# Side-chain preferences of a minibinder against a VapC family toxin

The target was a type II toxin-antitoxin system VapC family toxin from Devosia sp., possibly one domain of it, with the sequence: MIVVDASVALQWIAPEADGQSEAESVLVVRDLHAPDLLLVEVANALRKKVALGEVKEDQAFAGLRRIGEVLNVATVTADLSYRALELAIEIGHPVYDCVYLALAESLDATIATRDIELTKRFARAGYAHRLEALPVGGTSS

The starting minibinder had 64 residues: MSDEEIFARVEEFLREMAKSREEHPGLSDEEYEEYRKRKVVEKAASLGLTLPEFYRQVREVFTQ

Co-folded model of the target and the binder:
Amino acid sequence: MIVVDASVALQWIAPEADGQSEAESVLVVRDLHAPDLLLVEVANALRKKVALGEVKEDQAFAGLRRIGEVLNVATVTADLSYRALELAIEIGHPVYDCVYLALAESLDATIATRDIELTKRFARAGYAHRLEALPVGGTSS
Amino acid sequence: MSDEEIFARVEEFLREMAKSREEHPGLSDEEYEEYRKRKVVEKAASLGLTLPEFYRQVREVFTQ
Repeated sequence: MIVVDASVALQWIAPEADGQSEAESVLVVRDLHAPDLLLVEVANALRKKVALGEVKEDQAFAGLRRIGEVLNVATVTADLSYRALELAIEIGHPVYDCVYLALAESLDATIATRDIELTKRFARAGYAHRLEALPVGGTSS
Repeated sequence: MSDEEIFARVEEFLREMAKSREEHPGLSDEEYEEYRKRKVVEKAASLGLTLPEFYRQVREVFTQ
């Protein structure tokens, strides 16, 4: 099982560079999970890309729908939010990113992310075993 | 098979795979991931596509 974040999912809809989007495309064969928070984060990123003329409106809506169709989307429950808060206090890191770590913990899964700073923080905090190695060509978001 | 039909078949496959975990409650997580890999290989072959070509079609579905 893999938990994906917005940095990975956004590359499916609006790839930034050749090869990087191809690298993420192979994740479709995995059992993919995300918190419902992911959908809001992706929607916000798509709004920005539409405003910049990088993505068309119909492409943004279709892409968001398709992400919801390929991911097992989990509701962020009170219990998940409570665990995310515990992790955020322990690590000294924003709670929104710790929702992904809490979900991965609950599923005994790893996190696929393009966010290098997130990866470094979680690894230093003792959660390196929860980090999925992405194919070469990752970038910071 | 036309390009339009390939696109539709790939889109339908992605929707089916999103629901398939519930249809296989007896599989372990590892067995289910192996099942998914087998289904991808079978679908690509049925469409006359290599795996790289299949992954490009997945990208086409997401970027339309």

The site comprised a helical face and its adjoining loops. Binder Phe62, on helix 3, lay against target Trp12, Arg66, Ile67 and Val70. On helix 1, binder Glu11 formed salt bridges with target Arg65 and Arg66, while helix 2 ran along target residues 28 to 31.

All structures and outcomes described here were computed, and remain plausible but untested predictions. Each variant was made from, and compared with, the best design so far, called the working design. Residues belong to the binder unless identified as the target's.

## Helices 2 and 3 and the site around target Trp12

The predicted effect of mutating tyrosine 32 to arginine and arginine 59 to tryptophan was a large reduction in binding. Tyr32 had rested against target Asp31, and Arg59 against target Pro15. The variant could not be placed reliably on the target, so neither its contacts nor the responsible mutation could be identified.

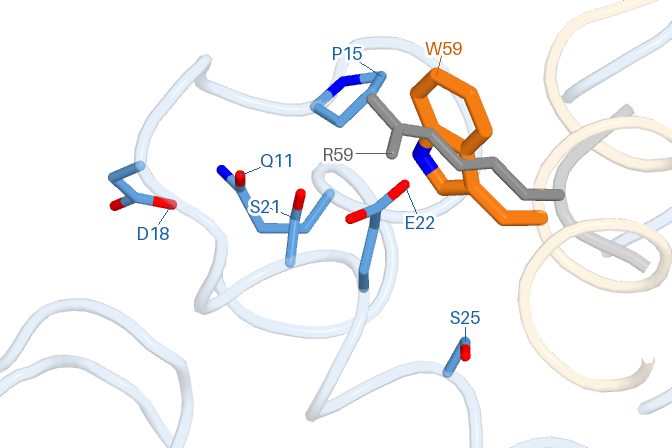
Arginine 59 to tryptophan near target Pro15 and Ser21, with the old side chain in gray, the new one in orange and target residues in blue. Each close-up shows one of several predicted models, with close polar atoms joined by dashes; only those that persist from model to model count as bonds in the text.

With methionine 17 to arginine, arginine 36 to methionine and phenylalanine 62 to methionine, the modelled grip on the target tightened. Met17 had made no steady contact, whereas Arg17 lay against target Leu27 and Val28 and hydrogen-bonded to the backbone of target Leu27, Arg30 and Val70. Arginine suits exposed carbonyls because it can donate several hydrogen bonds at once. Met36 gave up the backbone bonds of Arg36 but still touched target Val29, so the task of bonding to this stretch appeared to pass from helix 2 to helix 1.

Met62 kept most of the phenylalanine's partners, exchanging target Ile67 for target Leu27. Elsewhere, Arg21 met target Asp31 and Asp29 bonded to the backbone of target Met1. No mutation could be credited alone, and all three entered the working design.

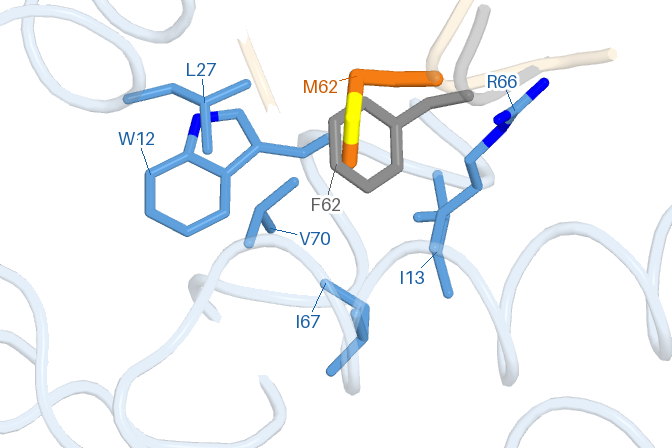
Phenylalanine 62 to methionine among target Trp12, Leu27, Arg66, Ile67 and Val70.

The prediction for methionine 36 to leucine with valine 61 to glutamine placed the pair far below the working design. Met36 had touched target Val29, while Val61 had both packed against target Arg66 and made a backbone hydrogen bond with it. No dependable complex emerged. Branching at position 36 or polarity at position 61 may have disturbed the fit.

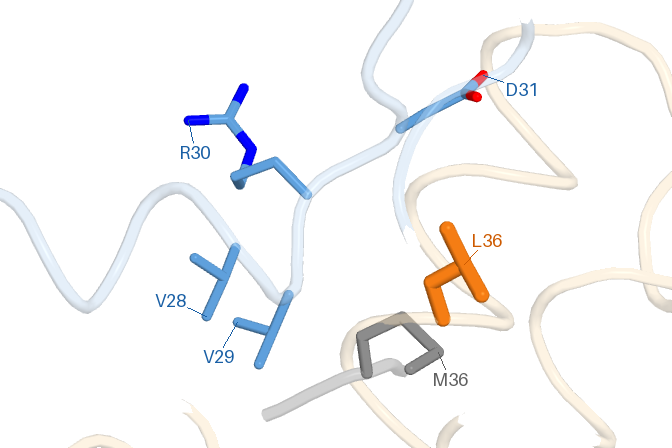
Methionine 36 to leucine beside target Val28, Val29, Arg30 and Asp31.

With arginine 21 to glutamine, valine 40 to isoleucine and methionine 62 to arginine in place, predicted binding was much weaker. The original residues had supplied, respectively, a salt bridge to target Asp31, contact with target Val28 and packing in the largely hydrophobic patch around target Trp12. The variant's position was uncertain. Burying a charge in that patch was a plausible cause, although it was not isolated.

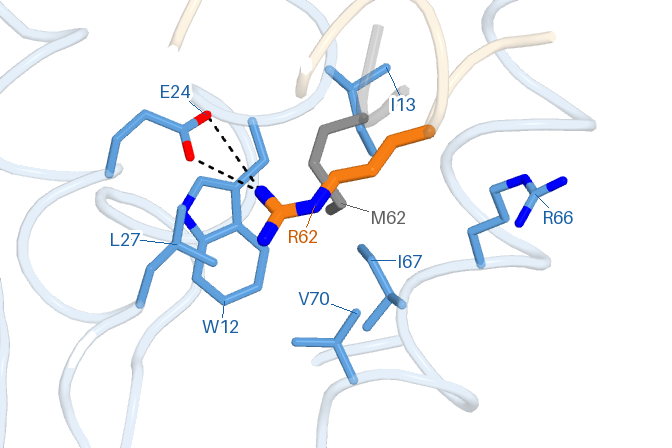
Methionine 62 to arginine near target Trp12, Glu24, Leu27 and Val70.

## Helix 1 and the surface around target Leu27 and Val70

For the variant carrying alanine 18 to valine and proline 52 to glutamate, the interface was predicted to bind better. Val18 retained the alanine's contact with target Val70 and its backbone hydrogen bond with target Asn72, and the larger side chain now packed against that asparagine too. Position 52 made no steady target contact before or after, so any contribution was probably indirect, perhaps through helix 3. Both mutations were carried forward.

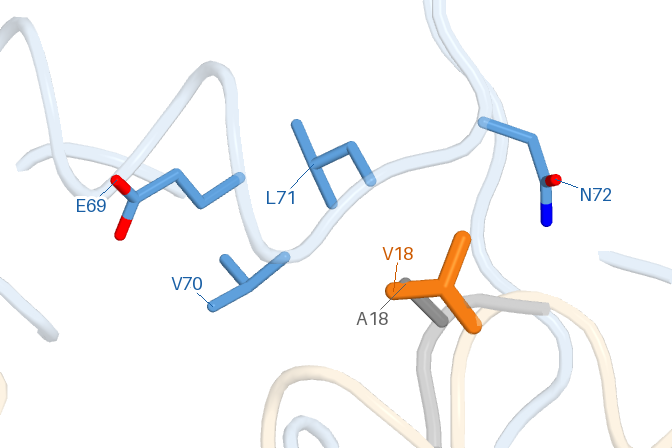
Alanine 18 to valine beside target Val70 and Asn72.

Mutating leucine 14 to lysine and glutamine 64 to glutamate gave a large loss in computed affinity. Leu14 had lain against target Leu27, whereas Gln64 had only grazed target Ala62. No reliable arrangement was found, but placing a charge in a contact between leucines seemed the likelier liability.

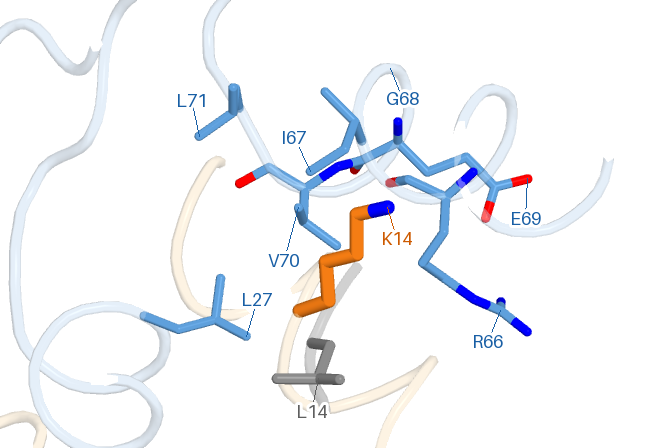
Leucine 14 to lysine, overlaid on the earlier design's pose, near target Leu27 and Val70.

The expected effect of tyrosine 32 to leucine with methionine 62 to lysine was a steep reduction in binding. Tyr32 had by then only brushed target Val29 and Asp31, while Met62 had occupied the hydrophobic patch. The new contacts could not be resolved, though the result again suggested that a positive charge suited position 62 poorly.

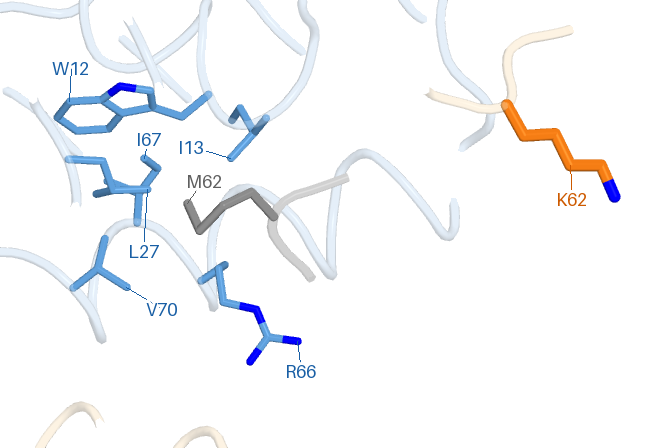
Methionine 62 to lysine, overlaid on the earlier pose, among target Trp12, Leu27, Arg66 and Val70.

With arginine 17 to tyrosine and methionine 62 to arginine, the predicted grip loosened greatly, and no trustworthy placement remained. Tyrosine would be unlikely to bridge the backbone of target Leu27 and Val70 as Arg17 had. Arg62 would also bring a charge among nonpolar groups and near target Arg66. Either change might have sufficed.

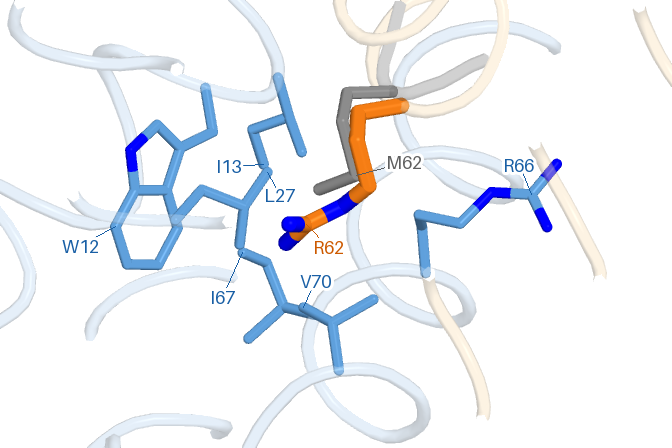
Methionine 62 to arginine, overlaid on the earlier pose, near target Trp12, Leu27 and Arg66.

## The target's Arg30 loop and the edge near Pro15

Modelling of glutamate 33 to arginine with arginine 59 to threonine put the variant far below the working design. Position 33 left target Val29 and Arg30 for target Gly137, and Thr59 touched target Pro15 in place of the former salt bridge to target Glu24. Val18 also lost its packing against target Asn72. Repulsion from target Arg30 and the missing salt bridge were both reasonable explanations.

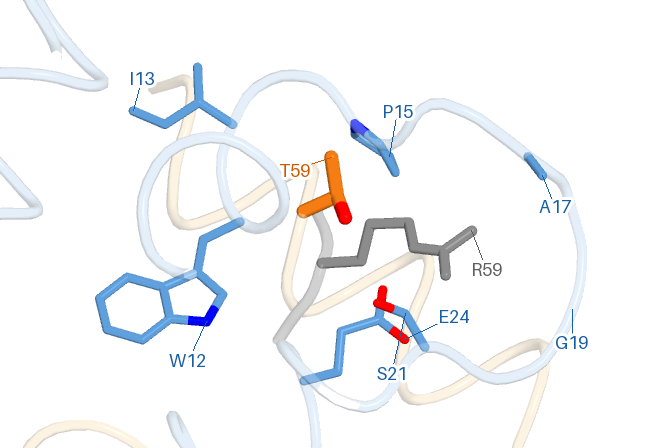
Arginine 59 to threonine near target Pro15, Ser21 and Glu24.

With arginine 17 to glutamine and the reversion of valine 18 to alanine, binding was predicted to be weaker. Gln17 still touched target Val28 but made neither backbone bond to target Leu27 or Val70, probably for lack of reach. Ala18 kept its backbone bond with target Asn72 but lost the packing. The two costs could not be separated.

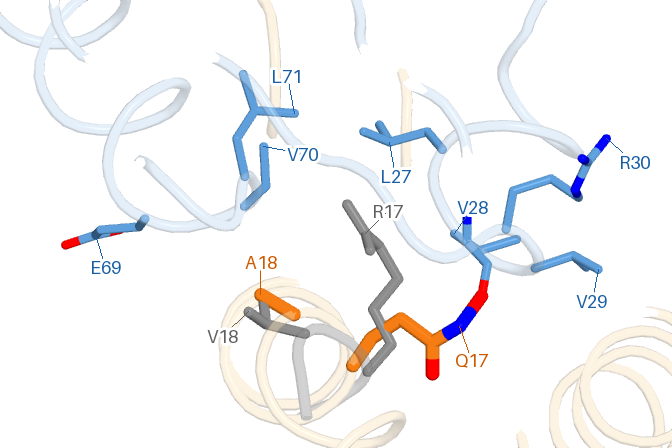
Arginine 17 to glutamine and valine 18 to alanine near target Leu27, Val28 and Val70.

For arginine 17 to valine with glutamate 33 to tyrosine, the modelled interface bound worse. Tyr33 kept the glutamate's partners. Val17 retained contact with target Val28, but its side chain could not donate hydrogen bonds, and neighbouring Val18 lost both interactions with target Asn72. Packing alone at position 17 therefore seemed a poor substitute for the arginine's backbone bonds.

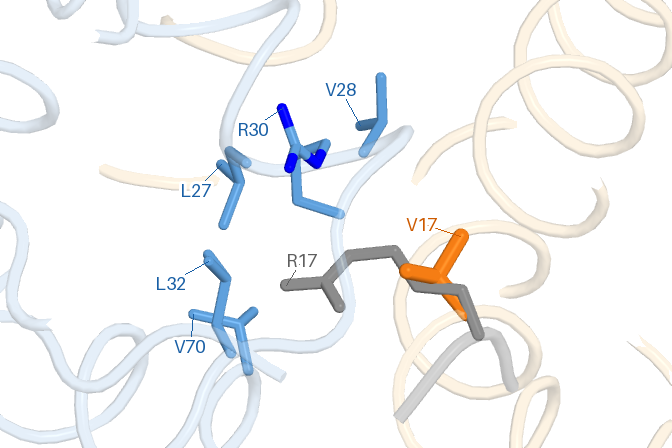
Arginine 17 to valine near target Leu27, Val28, Arg30 and Val70.

Mutating glutamate 33 to glutamine and threonine 63 to valine gave a gain in predicted affinity. Gln33 stayed against target Val29 and Arg30, suggesting that a negative charge was unnecessary there. Val63, with a methyl in place of the threonine hydroxyl, lost target Pro15 but offered target Ile13 a fully nonpolar partner.

Along the same end of the binder, Tyr55 gained contact with target Ser21, Met62 reached target Ile67, and Gln64 formed a backbone hydrogen bond with target Arg65. Arg15 also no longer sat near the like charge of target Arg66. Helix 3 may have seated more closely, and both mutations joined the working design.

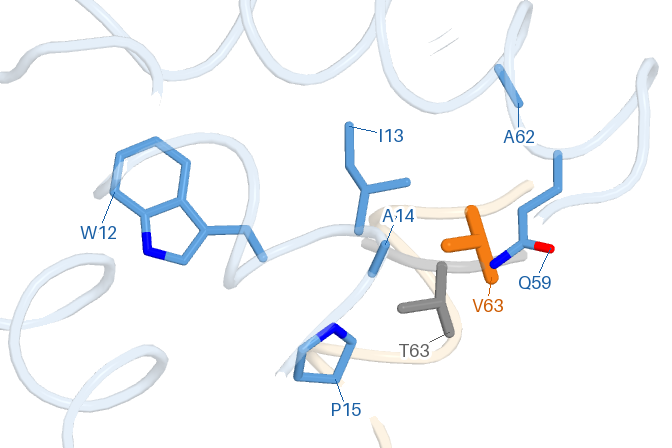
Threonine 63 to valine near target Trp12, Ile13 and Pro15.

## Contacts with target Asp31 and Arg66

The computed effect of arginine 21 to glycine with methionine 62 to arginine was a large reduction in binding. Arg21 had rested on target Asp31, and Met62 on target Arg66 and its hydrophobic neighbours. The variant had no well-defined position. Besides the charge at position 62, glycine could have destabilised helix 1.

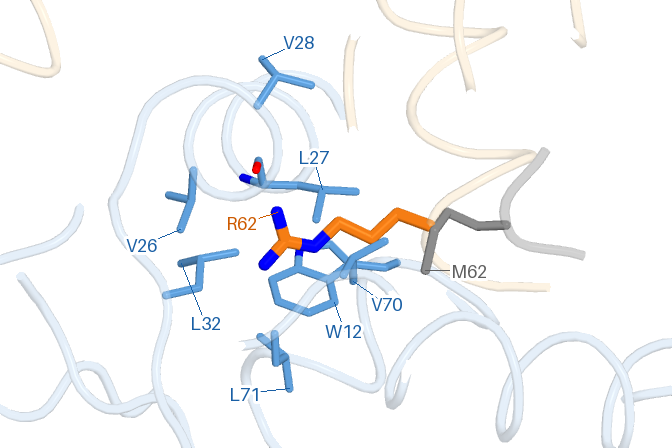
Methionine 62 to arginine, overlaid on the earlier pose, near target Trp12, Leu27 and Val70.

With phenylalanine 7 to isoleucine, arginine 21 to threonine and valine 61 to alanine, the expected grip loosened sharply. Phe7 had only skimmed target Arg66, Val61 had packed against it, and Arg21 had met target Asp31. All three replacements were smaller and may have thinned the packing, but no credible complex was available to confirm this.

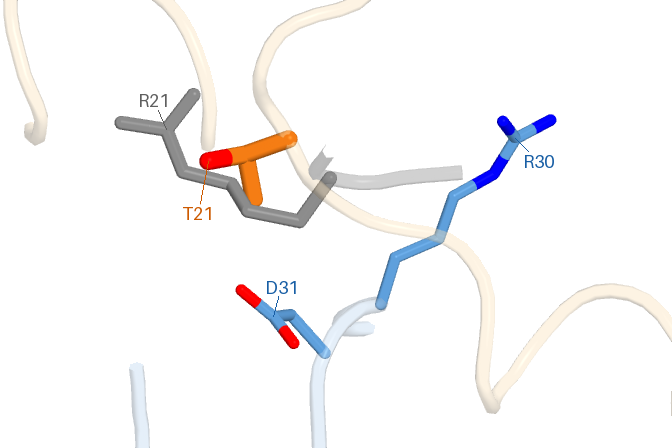
Arginine 21 to threonine beside target Arg30 and Asp31.

## Helix 3 along target Ser21 to Val28

The prediction for glutamate 11 to lysine, arginine 17 to asparagine and tyrosine 55 to arginine fell far below the working design. These mutations reversed the charge paired with target Arg66, shortened the side chain that bonded to the target backbone, and removed a ring lying across target Ser21, Glu24 and Ser25. Each could have contributed, and the resulting contacts were uncertain.

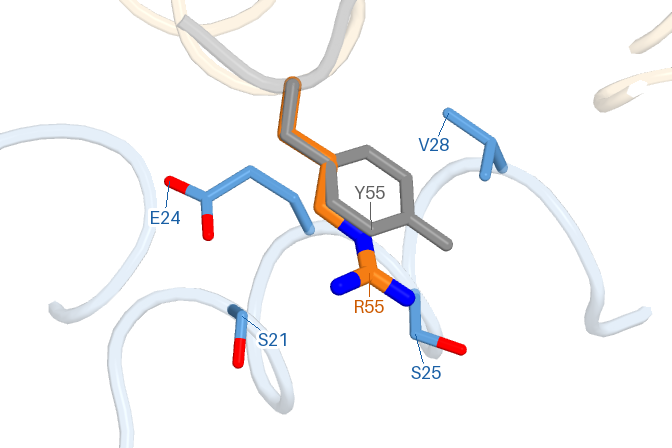
Tyrosine 55 to arginine, overlaid on the earlier pose, near target Ser21, Glu24 and Ser25.

With glutamine 33 to valine and tyrosine 55 to valine in place, modelled binding was much weaker. Val33 scarcely reached target Val29 and Arg30, and Val55 kept only target Glu24. Phe13, Lys37 and Val58 also lost their contacts with target Val28, Val29 and Glu24, respectively. Short, branched side chains apparently could not span these gaps, and the losses extended across all three helices.

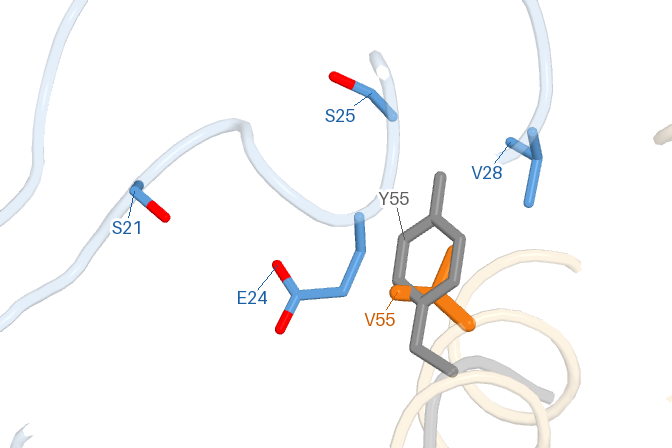
Tyrosine 55 to valine near target Ser21, Glu24 and Ser25.

For phenylalanine 54 to methionine with valine 58 to arginine, the interface was predicted to bind far worse. Phe54 had made only glancing contact with target Val28, whereas Val58 had sat against target Glu24 and Val28. The variant could not be positioned with confidence. Arginine may have been too bulky despite the nearby glutamate, or losing the ring may have disturbed the binder's own packing.

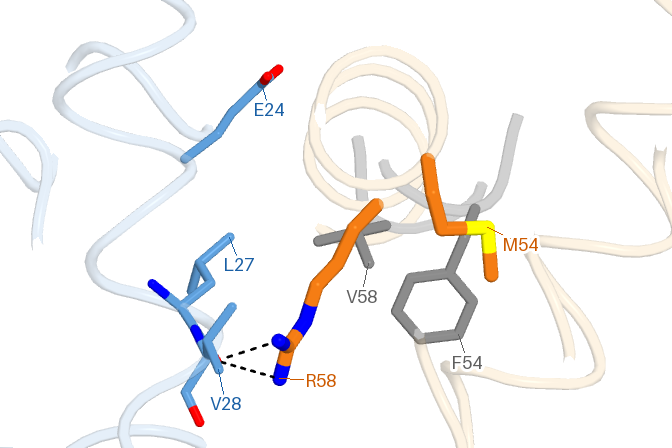
Valine 58 to arginine and phenylalanine 54 to methionine near target Glu24, Leu27 and Val28.

## The interface as a whole

The best design combined methionine 17 to arginine, alanine 18 to valine, glutamate 33 to glutamine, arginine 36 to methionine, proline 52 to glutamate, phenylalanine 62 to methionine and threonine 63 to valine. It was predicted to bind far better than the starting design, through a confidently modelled interface.

Its sequence was: MSDEEIFARVEEFLRERVKSREEHPGLSDEEYQEYMKRKVVEKAASLGLTLEEFYRQVREVMVQ

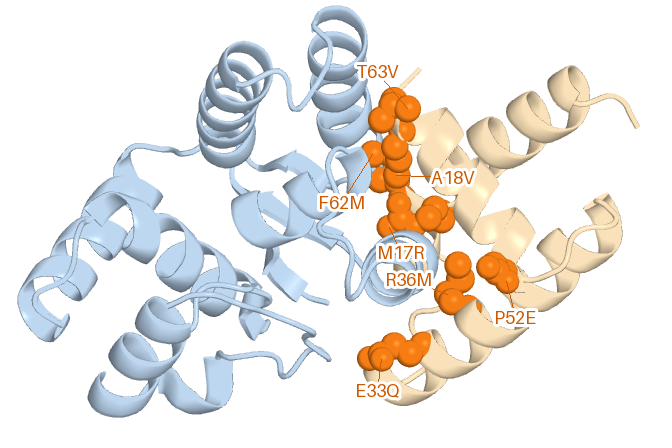
The final complex, with the target in pale blue, the binder in pale orange and side chains that differ from the start as orange spheres.

The predictions favoured a nonpolar side chain such as methionine at position 62, among target Trp12, Leu27, Ile67 and Val70, flanked by valines at 61 and 63. On helix 1, they favoured arginine at 17 to bond to the target backbone and valine at 18 against target Val70, with Glu11 retained opposite target Arg66. Gln33 and Met36 covered target Val29, while the broad ring of Tyr55 and the compact Val58 lay along the helix bearing target Glu24, which paired with Arg59.

The predictions disfavoured positive charges at the nonpolar contacts made by positions 14, 58 and 62, or facing target arginines from positions 11 and 33. They also disfavoured shorter side chains at 17, 21, 55 and 59. Because every variant combined mutations, these preferences remained inferences, best supported by the repeated results at positions 17 and 62.